An arginine on a helix marks this site on 8-oxo-dGTP diphosphatase from an Omnitrophica bacterium, with an isoleucine one turn away and a strand alongside. The binder is a nanobody, numbered sequentially rather than by an antibody scheme. All structures and effects on binding here are computed predictions, not measurements.

Target: MKSATAGVIWDQDQVLIAKRRKDEYWEFPGGKIEPGESAQECLIREIREELSISIRIEEYLARIQGRFRGRDMDLHAFHAVWVAGDLDLSVHTEVRRIDPLELPQYRFIHEDREIVKIIKP

Starting nanobody: QVQLQESGGGLVQAGGSLRLSCAVSGSNFRILTIDWYRQAPGKQRELVASLVGSGSTLYADSVKGRFTITRDNAKNTVYLQMNSLKPEDTAVYYCHAQAISRDDPLATYFYWGQGTQVTVSS

Co-folded model of the target and the binder:
Amino acid sequence: MKSATAGVIWDQDQVLIAKRRKDEYWEFPGGKIEPGESAQECLIREIREELSISIRIEEYLARIQGRFRGRDMDLHAFHAVWVAGDLDLSVHTEVRRIDPLELPQYRFIHEDREIVKIIKP
Amino acid sequence: QVQLQESGGGLVQAGGSLRLSCAVSGSNFRILTIDWYRQAPGKQRELVASLVGSGSTLYADSVKGRFTITRDNAKNTVYLQMNSLKPEDTAVYYCHAQAISRDDPLATYFYWGQGTQVTVSS
């Protein structure tokens, strides 16, 4: 079973969303948890690697489990705050800061649609 | 609980150097990051430097190239070496930790030191 993490990362009242290179769907940035790594360690590491920013993890949001296209899914989602750094993208084609009311306008990967349902106003 | 104790602040002339220390103690926690923040009079507290457990560092643009964050694991101490100090660096400097507890491993806890004053005279 693959465990992963995703960050709902806030810049004041706006949330960061990232466009994937592979299929150009949107996601909340994060990645696969490595052996010996907590979900929070993973999220901090992945955000540093992918976006070149520092975050403060404020709150555990949800654990999303299920099966999609024959793969087991185990996703830990967190609320976090952007505290420092300038965006420098290494894996995504685009990152946007958006008002959460705009979330329904974006085509998210399957697992992240559950995150959208939880955080949509 | 995690406890953070800063030291090394003081008065220094512009162009000078200081090294701040943050001694980290406590049990039953795993440290995710140790950071240095500063707060100048009339301004909001801002992150200056961040060190994650894997060794990756990040610096505010205003201090990049002048400040270096390092760790001595044997002493459980994180340092902020501050070179080429400017009057604009005058602030109270705070050590900050993000941590998880073994008792509640999905909750993130934050700890602050008491702060140490750095004053850079022109």

Each trial mutates the parent sequence, the best nanobody so far.

## Trial 1: CDR3 and the strand

What happens with Gln98 to Glu and Ile100 to Leu? The modelled interface deteriorates sharply, leaving no reliable pose. Gln98 hydrogen-bonds to the backbone of target Ile55 and Ile57, while Ile100 packs against target Gln40. Glutamate lacks glutamine's hydrogen-bond donor, which may explain the loss, though the leucine could contribute.

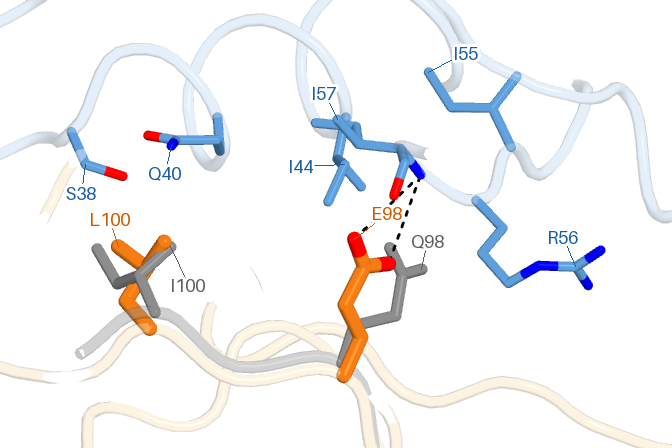
Gln98 to Glu and Ile100 to Leu near target Gln40, Ile55 and Ile57, with old side chains gray, new ones orange and target residues blue. These views use one predicted model apiece and draw its polar contacts as dashes; the description keeps to bonds found in a majority of the models.

## Trial 2: Beside the helix

How do Ser50 to Thr, Val52 to Lys and Phe110 to Leu fare? This variant is predicted to bind far worse, and its placement is uncertain. In CDR2, Ser50 hydrogen-bonds to target Arg48 and Val52 packs on target Ile44; CDR3's Phe110 lies against the strand. Lysine plausibly suits neither the nonpolar isoleucine nor the positive arginine.

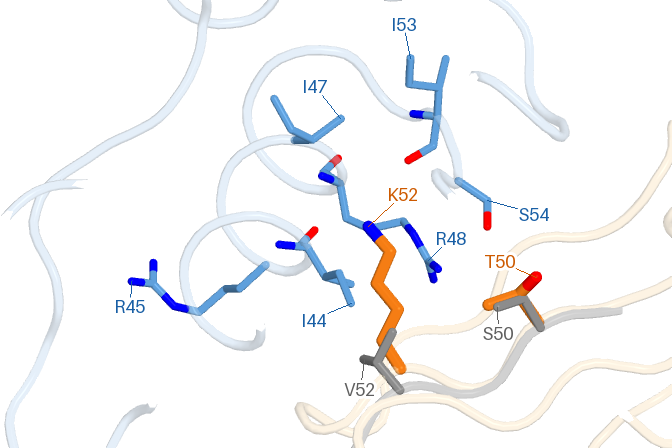
Val52 to Lys and Ser50 to Thr on the parent pose, near target Ile44 and Arg48.

## Trial 3: Alanines and a glycine

What follows from Thr57 to Ala, Leu58 to Ala, Ile100 to Leu and Leu106 to Gly? The modelled interface deteriorates greatly, with no dependable pose. CDR2's Thr57 only grazes the target, but Leu58 covers target Arg48, Ile53, Ser54, Ala84 and Gly85. Shrinking it may sacrifice that packing, although both CDR3 mutations also alter contacts with target Gln40.

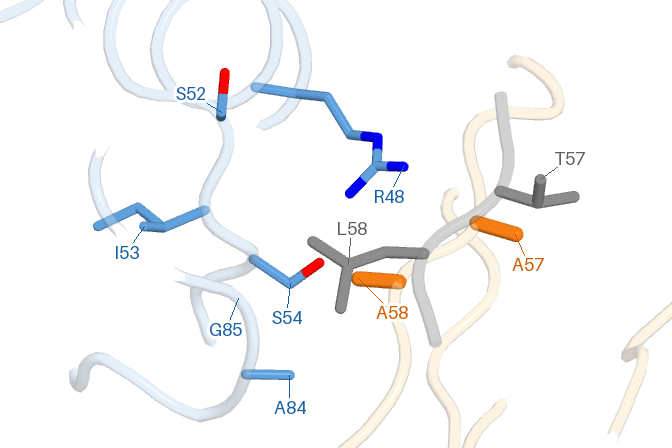
Leu58 to Ala and Thr57 to Ala near target Arg48, Ile53 and Ala84.

## Trial 4: All three loops

What do Leu32 to Lys, Ser50 to Glu and Pro105 to Tyr do? Predicted binding is much worse, and no convincing complex forms. CDR1's Leu32 packs on target Gln40, Glu41 and Ile44, and Pro105's backbone hydrogen-bonds to that glutamine. Both new charges have opposite charges nearby, but these longer side chains may not fit.

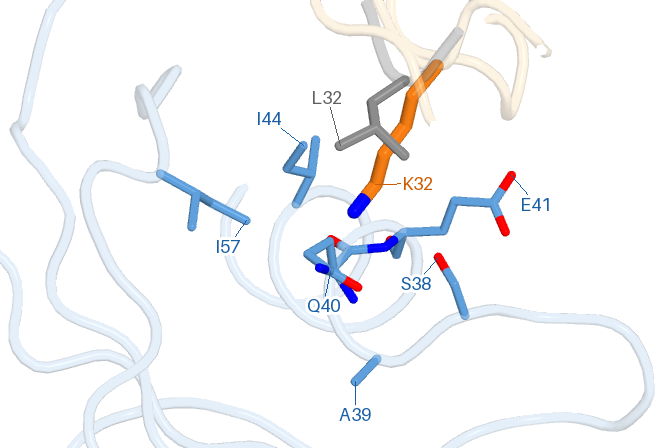
Leu32 to Lys on the parent pose, near target Gln40, Glu41 and Ile44.

## Trial 5: CDR1 and CDR3

What comes of Thr33 to Glu, Ile34 to Val, Ser101 to Asn and Phe110 to Ser? The modelled interface improves greatly, and this becomes the parent sequence. Thr33 packed on target Ile44, whereas Glu33 forms a salt bridge with target Arg48, the likeliest source of the gain. Positions 34 and 101 make no lasting contact, and Ser110 gives up most of phenylalanine's strand packing. Elsewhere, framework Tyr37 meets target Val83, and CDR3's Thr108 hydrogen-bonds to target Gln40.

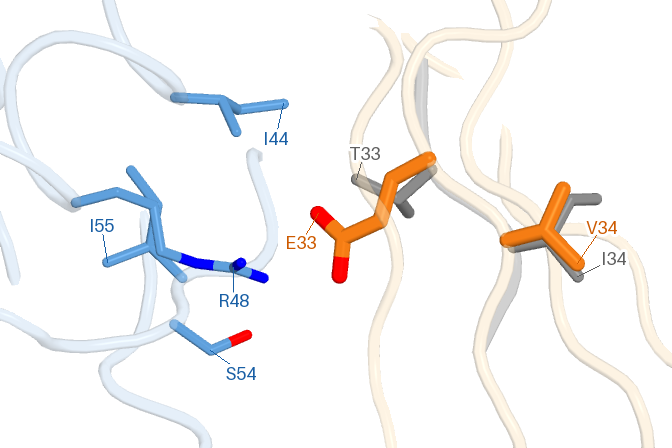
Thr33 to Glu and Ile34 to Val near target Ile44 and Arg48.

## Trial 6: CDR2 and CDR3

How does the nanobody take Ser50 to Gly, Ser56 to Pro, Leu106 to Asp and Thr108 to Gln? It is predicted to bind far worse and has no settled pose. Glycine removes the hydroxyl that bonds to target Arg48, and proline may distort CDR2. Aspartate puts charge where Leu106 packs on target Tyr60, and glutamine may overreach Thr108's bond to target Gln40.

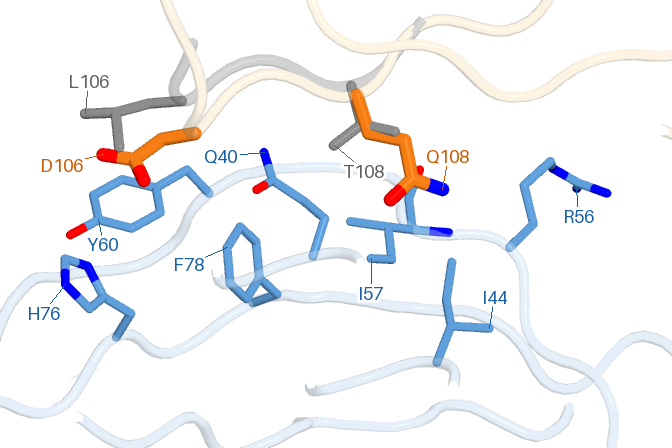
Leu106 to Asp and Thr108 to Gln on the parent pose, near target Gln40 and Tyr60.

## Trial 7: Two polar positions

What about Ser50 to Gln with Gln98 to Ile? The modelled interface deteriorates severely, leaving the pose in doubt. Isoleucine cannot reproduce Gln98's hydrogen bonds to the target's strand, and glutamine may be too long for Ser50's place beside target Arg48.

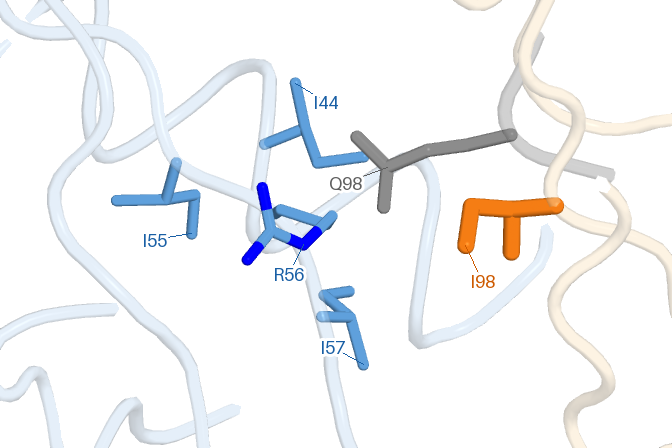
Gln98 to Ile near target Ile55, Arg56 and Ile57.

## Trial 8: Around the edges

Where do Gly53 to Ser, Leu106 to Phe, Ala107 to Gly and Ser110 to Asp lead? Predicted binding is about the same, so the parent sequence stays. CDR2's Ser53 adds a hydrogen bond to target Glu41. Phe106 keeps leucine's contacts and adds target His76, Asp110 packs on target Arg56, and position 107 still just brushes target Gln40. The contacts do not explain why these additions yield no gain.

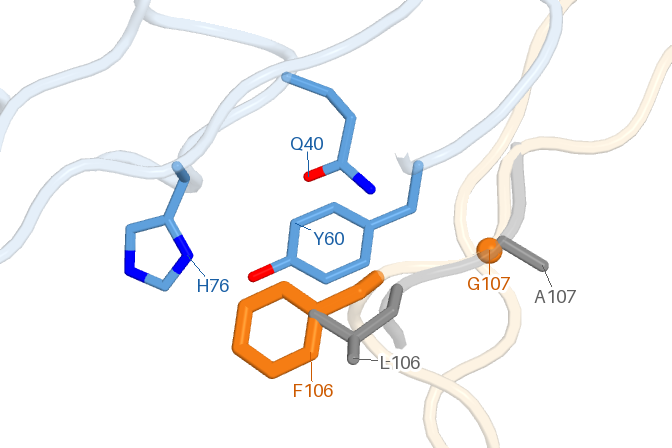
Leu106 to Phe and Ala107 to Gly near target Gln40, Tyr60 and His76.

## Trial 9: Side-chain size

What is the effect of Val52 to Ile, Gly53 to Ser and Leu106 to Gly? The variant is predicted to bind better and is carried forward. Ile52 extends valine's packing on target Ile44 to Arg45 and Arg48. Ser53 bonds to target Glu41, and binder Ser54 now meets target Arg45. This fuller coverage of the helix apparently outweighs Gly106's fading contacts, the loss of Thr108's hydrogen bond, and reduced packing by binder Leu47 and Leu58.

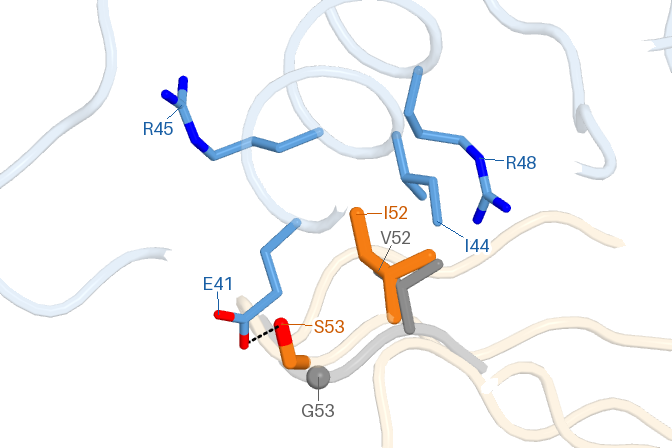
Val52 to Ile and Gly53 to Ser near target Glu41, Ile44, Arg45 and Arg48.

## Trial 10: A charge and two rings

What results from Glu33 to Lys, Leu58 to His and Gly106 to Tyr? The modelled interface deteriorates markedly, with no trustworthy pose. Lysine replaces the salt bridge to target Arg48 with probable repulsion. Histidine also changes Leu58's packing on that arginine, and tyrosine adds bulk near target Tyr60, so no single cause is established.

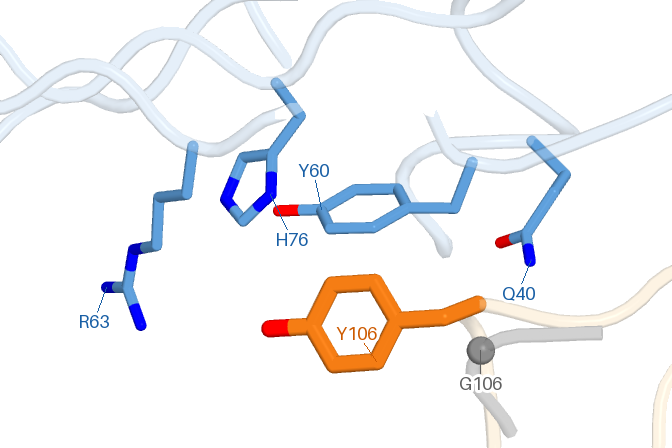
Gly106 to Tyr on the parent pose, near target Gln40, Tyr60 and His76.

## Trial 11: Along CDR3

How do Arg102 to Leu and Ser110 to Lys turn out? The modelled interface improves, and both enter the parent sequence. Position 102 has no persistent target contact either way. Where Ser110 skimmed target Arg56, Lys110 packs against it and hydrogen-bonds to the backbone of target Ile57, which probably accounts for the gain. Binder Leu47 and Leu58 also recover packing.

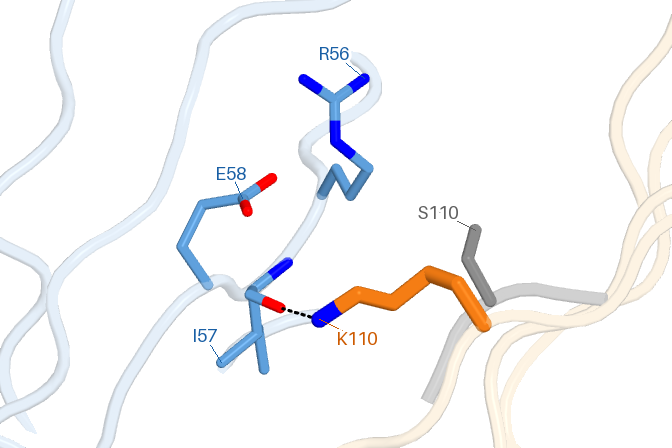
Ser110 to Lys near target Arg56, Ile57 and Glu58.

## Trial 12: Two serines

What if CDR2 takes Ser50 to Ile and Ser54 to Trp? Binding is predicted to be much worse, with no clear docking position. Isoleucine cannot make Ser50's hydrogen bond to target Arg48, and tryptophan may crowd target Arg45, which the small serine already touches.

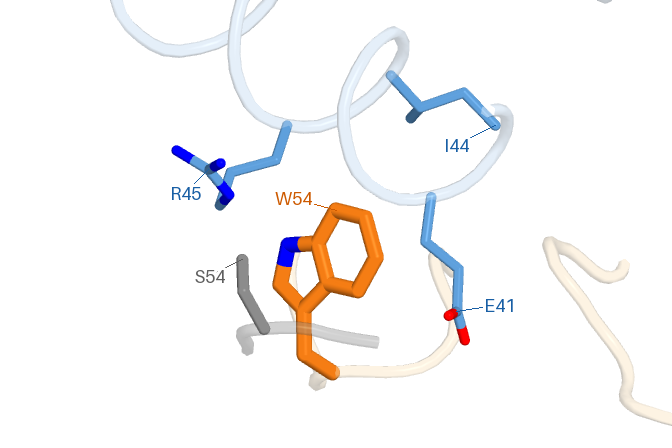
Ser54 to Trp near target Glu41, Ile44 and Arg45.

## Trial 13: Charge, bulk and flexibility

What happens with Ser56 to Asp, Leu58 to Tyr and Pro105 to Gly? The modelled interface deteriorates heavily, and the pose is unresolved. Ser56 hardly meets target Arg48. Tyrosine may fit poorly into Leu58's place against that arginine, and glycine may loosen the backbone that bonds to target Gln40.

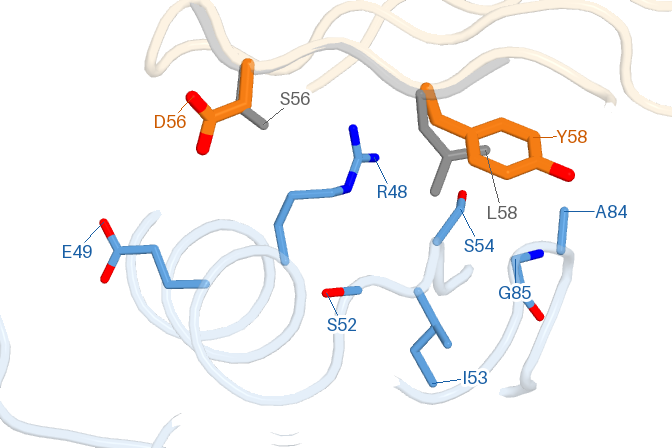
Leu58 to Tyr and Ser56 to Asp on the parent pose, near target Arg48, Ile53 and Gly85.

## Trial 14: Facing the arginine

How do Ser50 to Glu, Thr57 to Ile and Ile100 to Tyr perform? They give far worse predicted binding and no credible pose. Thr57 is peripheral, but tyrosine enlarges a side chain already packed on target Gln40. With binder Glu33 paired to target Arg48, a second glutamate may bring crowding and repulsion.

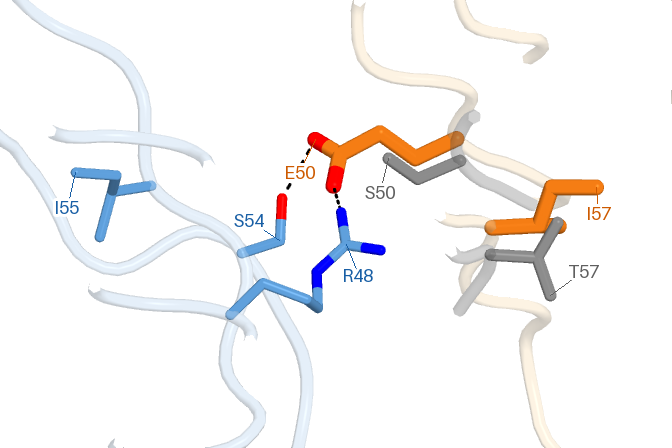
Ser50 to Glu and Thr57 to Ile near target Arg48, Ser54 and Ile55.

## Trial 15: CDR1 and CDR2

What follows from Arg30 to Ile, Ser50 to Gly, Ser54 to Asp and Leu58 to Met? The modelled interface deteriorates drastically, and no firm pose emerges. Isoleucine can form neither Arg30's salt bridge with target Glu41 nor its hydrogen bond to the backbone of target Gly36. The CDR2 mutations simultaneously alter contacts with target Arg45 and Arg48.

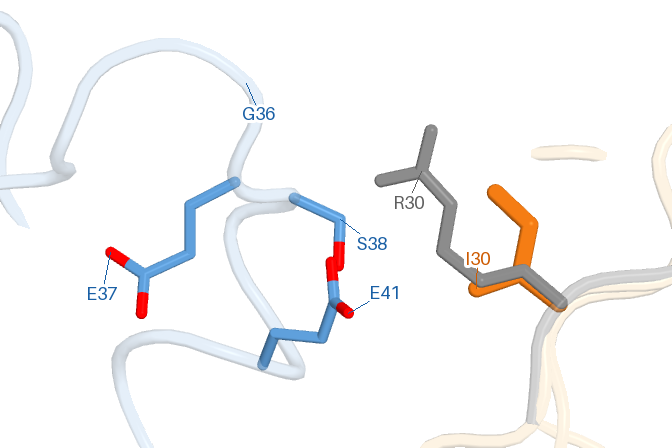
Arg30 to Ile on the parent pose, near target Gly36 and Glu41.

## Trial 16: An amide and a ring

What do Arg30 to Asn and Leu58 to Phe bring? The nanobody is predicted to bind far worse. Shorter and uncharged, Asn30 loses all of arginine's steady contacts. Phe58 packs on target Ala84 and Gly85 but leaves Arg48, Ile53 and Ser54, while binder Glu33 loses a hydrogen bond to target Ser54. Either mutation could be responsible.

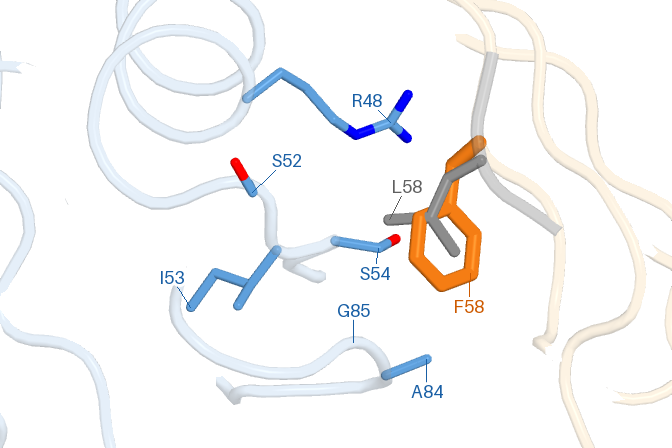
Leu58 to Phe near target Arg48, Ala84 and Gly85.

## Trial 17: Two hydroxyls

What comes of Ser50 to Val and Thr108 to Ile? The modelled interface deteriorates steeply, without a reliable pose. The parent's hydroxyls bond to target Arg48 and Gln40 respectively, and these nonpolar replacements probably leave those partners unsatisfied.

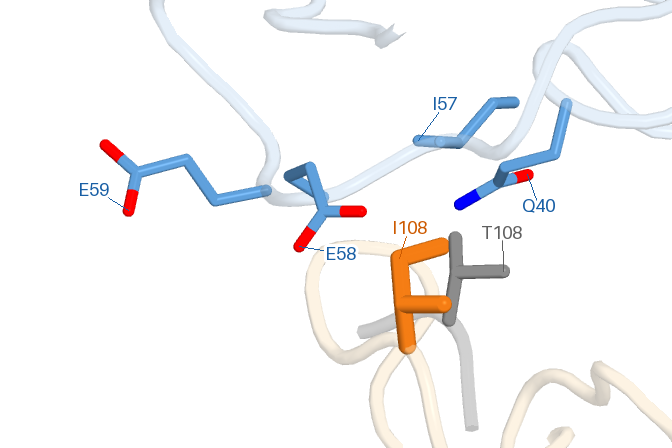
Thr108 to Ile near target Gln40 and Ile57.

## What the predictions favor

The best design comes from trial 11 and is predicted, with a confident interface, to bind far better than the start.

Final nanobody: QVQLQESGGGLVQAGGSLRLSCAVSGSNFRILEVDWYRQAPGKQRELVASLISSGSTLYADSVKGRFTITRDNAKNTVYLQMNSLKPEDTAVYYCHAQAINLDDPGATYKYWGQGTQVTVSS

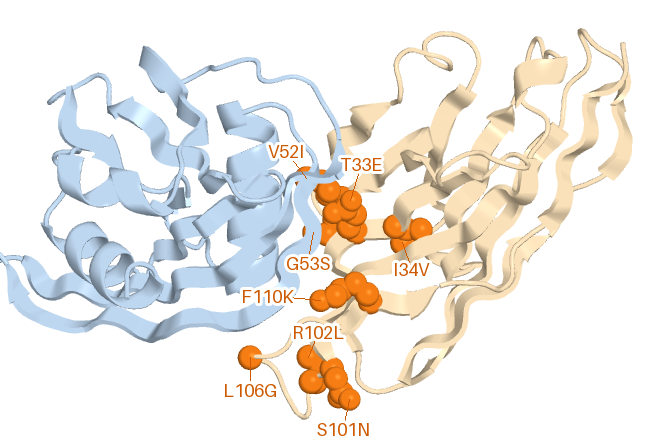
The final complex, with the target pale blue, the binder pale orange and side chains that differ from the start as orange spheres.

The predictions favor surrounding target Arg48 with an acid at binder position 33, a small hydroxyl at 50 and aliphatic packing from Ile52 and Leu58. Binder Leu32 and Ile52 cover target Ile44, while Arg30 and Ser53 engage target Glu41. The strand's backbone wants hydrogen-bond partners, supplied by binder Gln98 and Lys110, and target Gln40 is held by binder Ile100, Pro105 and Thr108.

Binder positions 106 and 110 accept varied side chains. The changes to avoid are replacing Arg30, Ser50, Leu58 or Gln98, and putting lysine at 32, 33 or 52. Every variant that does so is predicted to bind far worse, although each carries other mutations that may share the blame.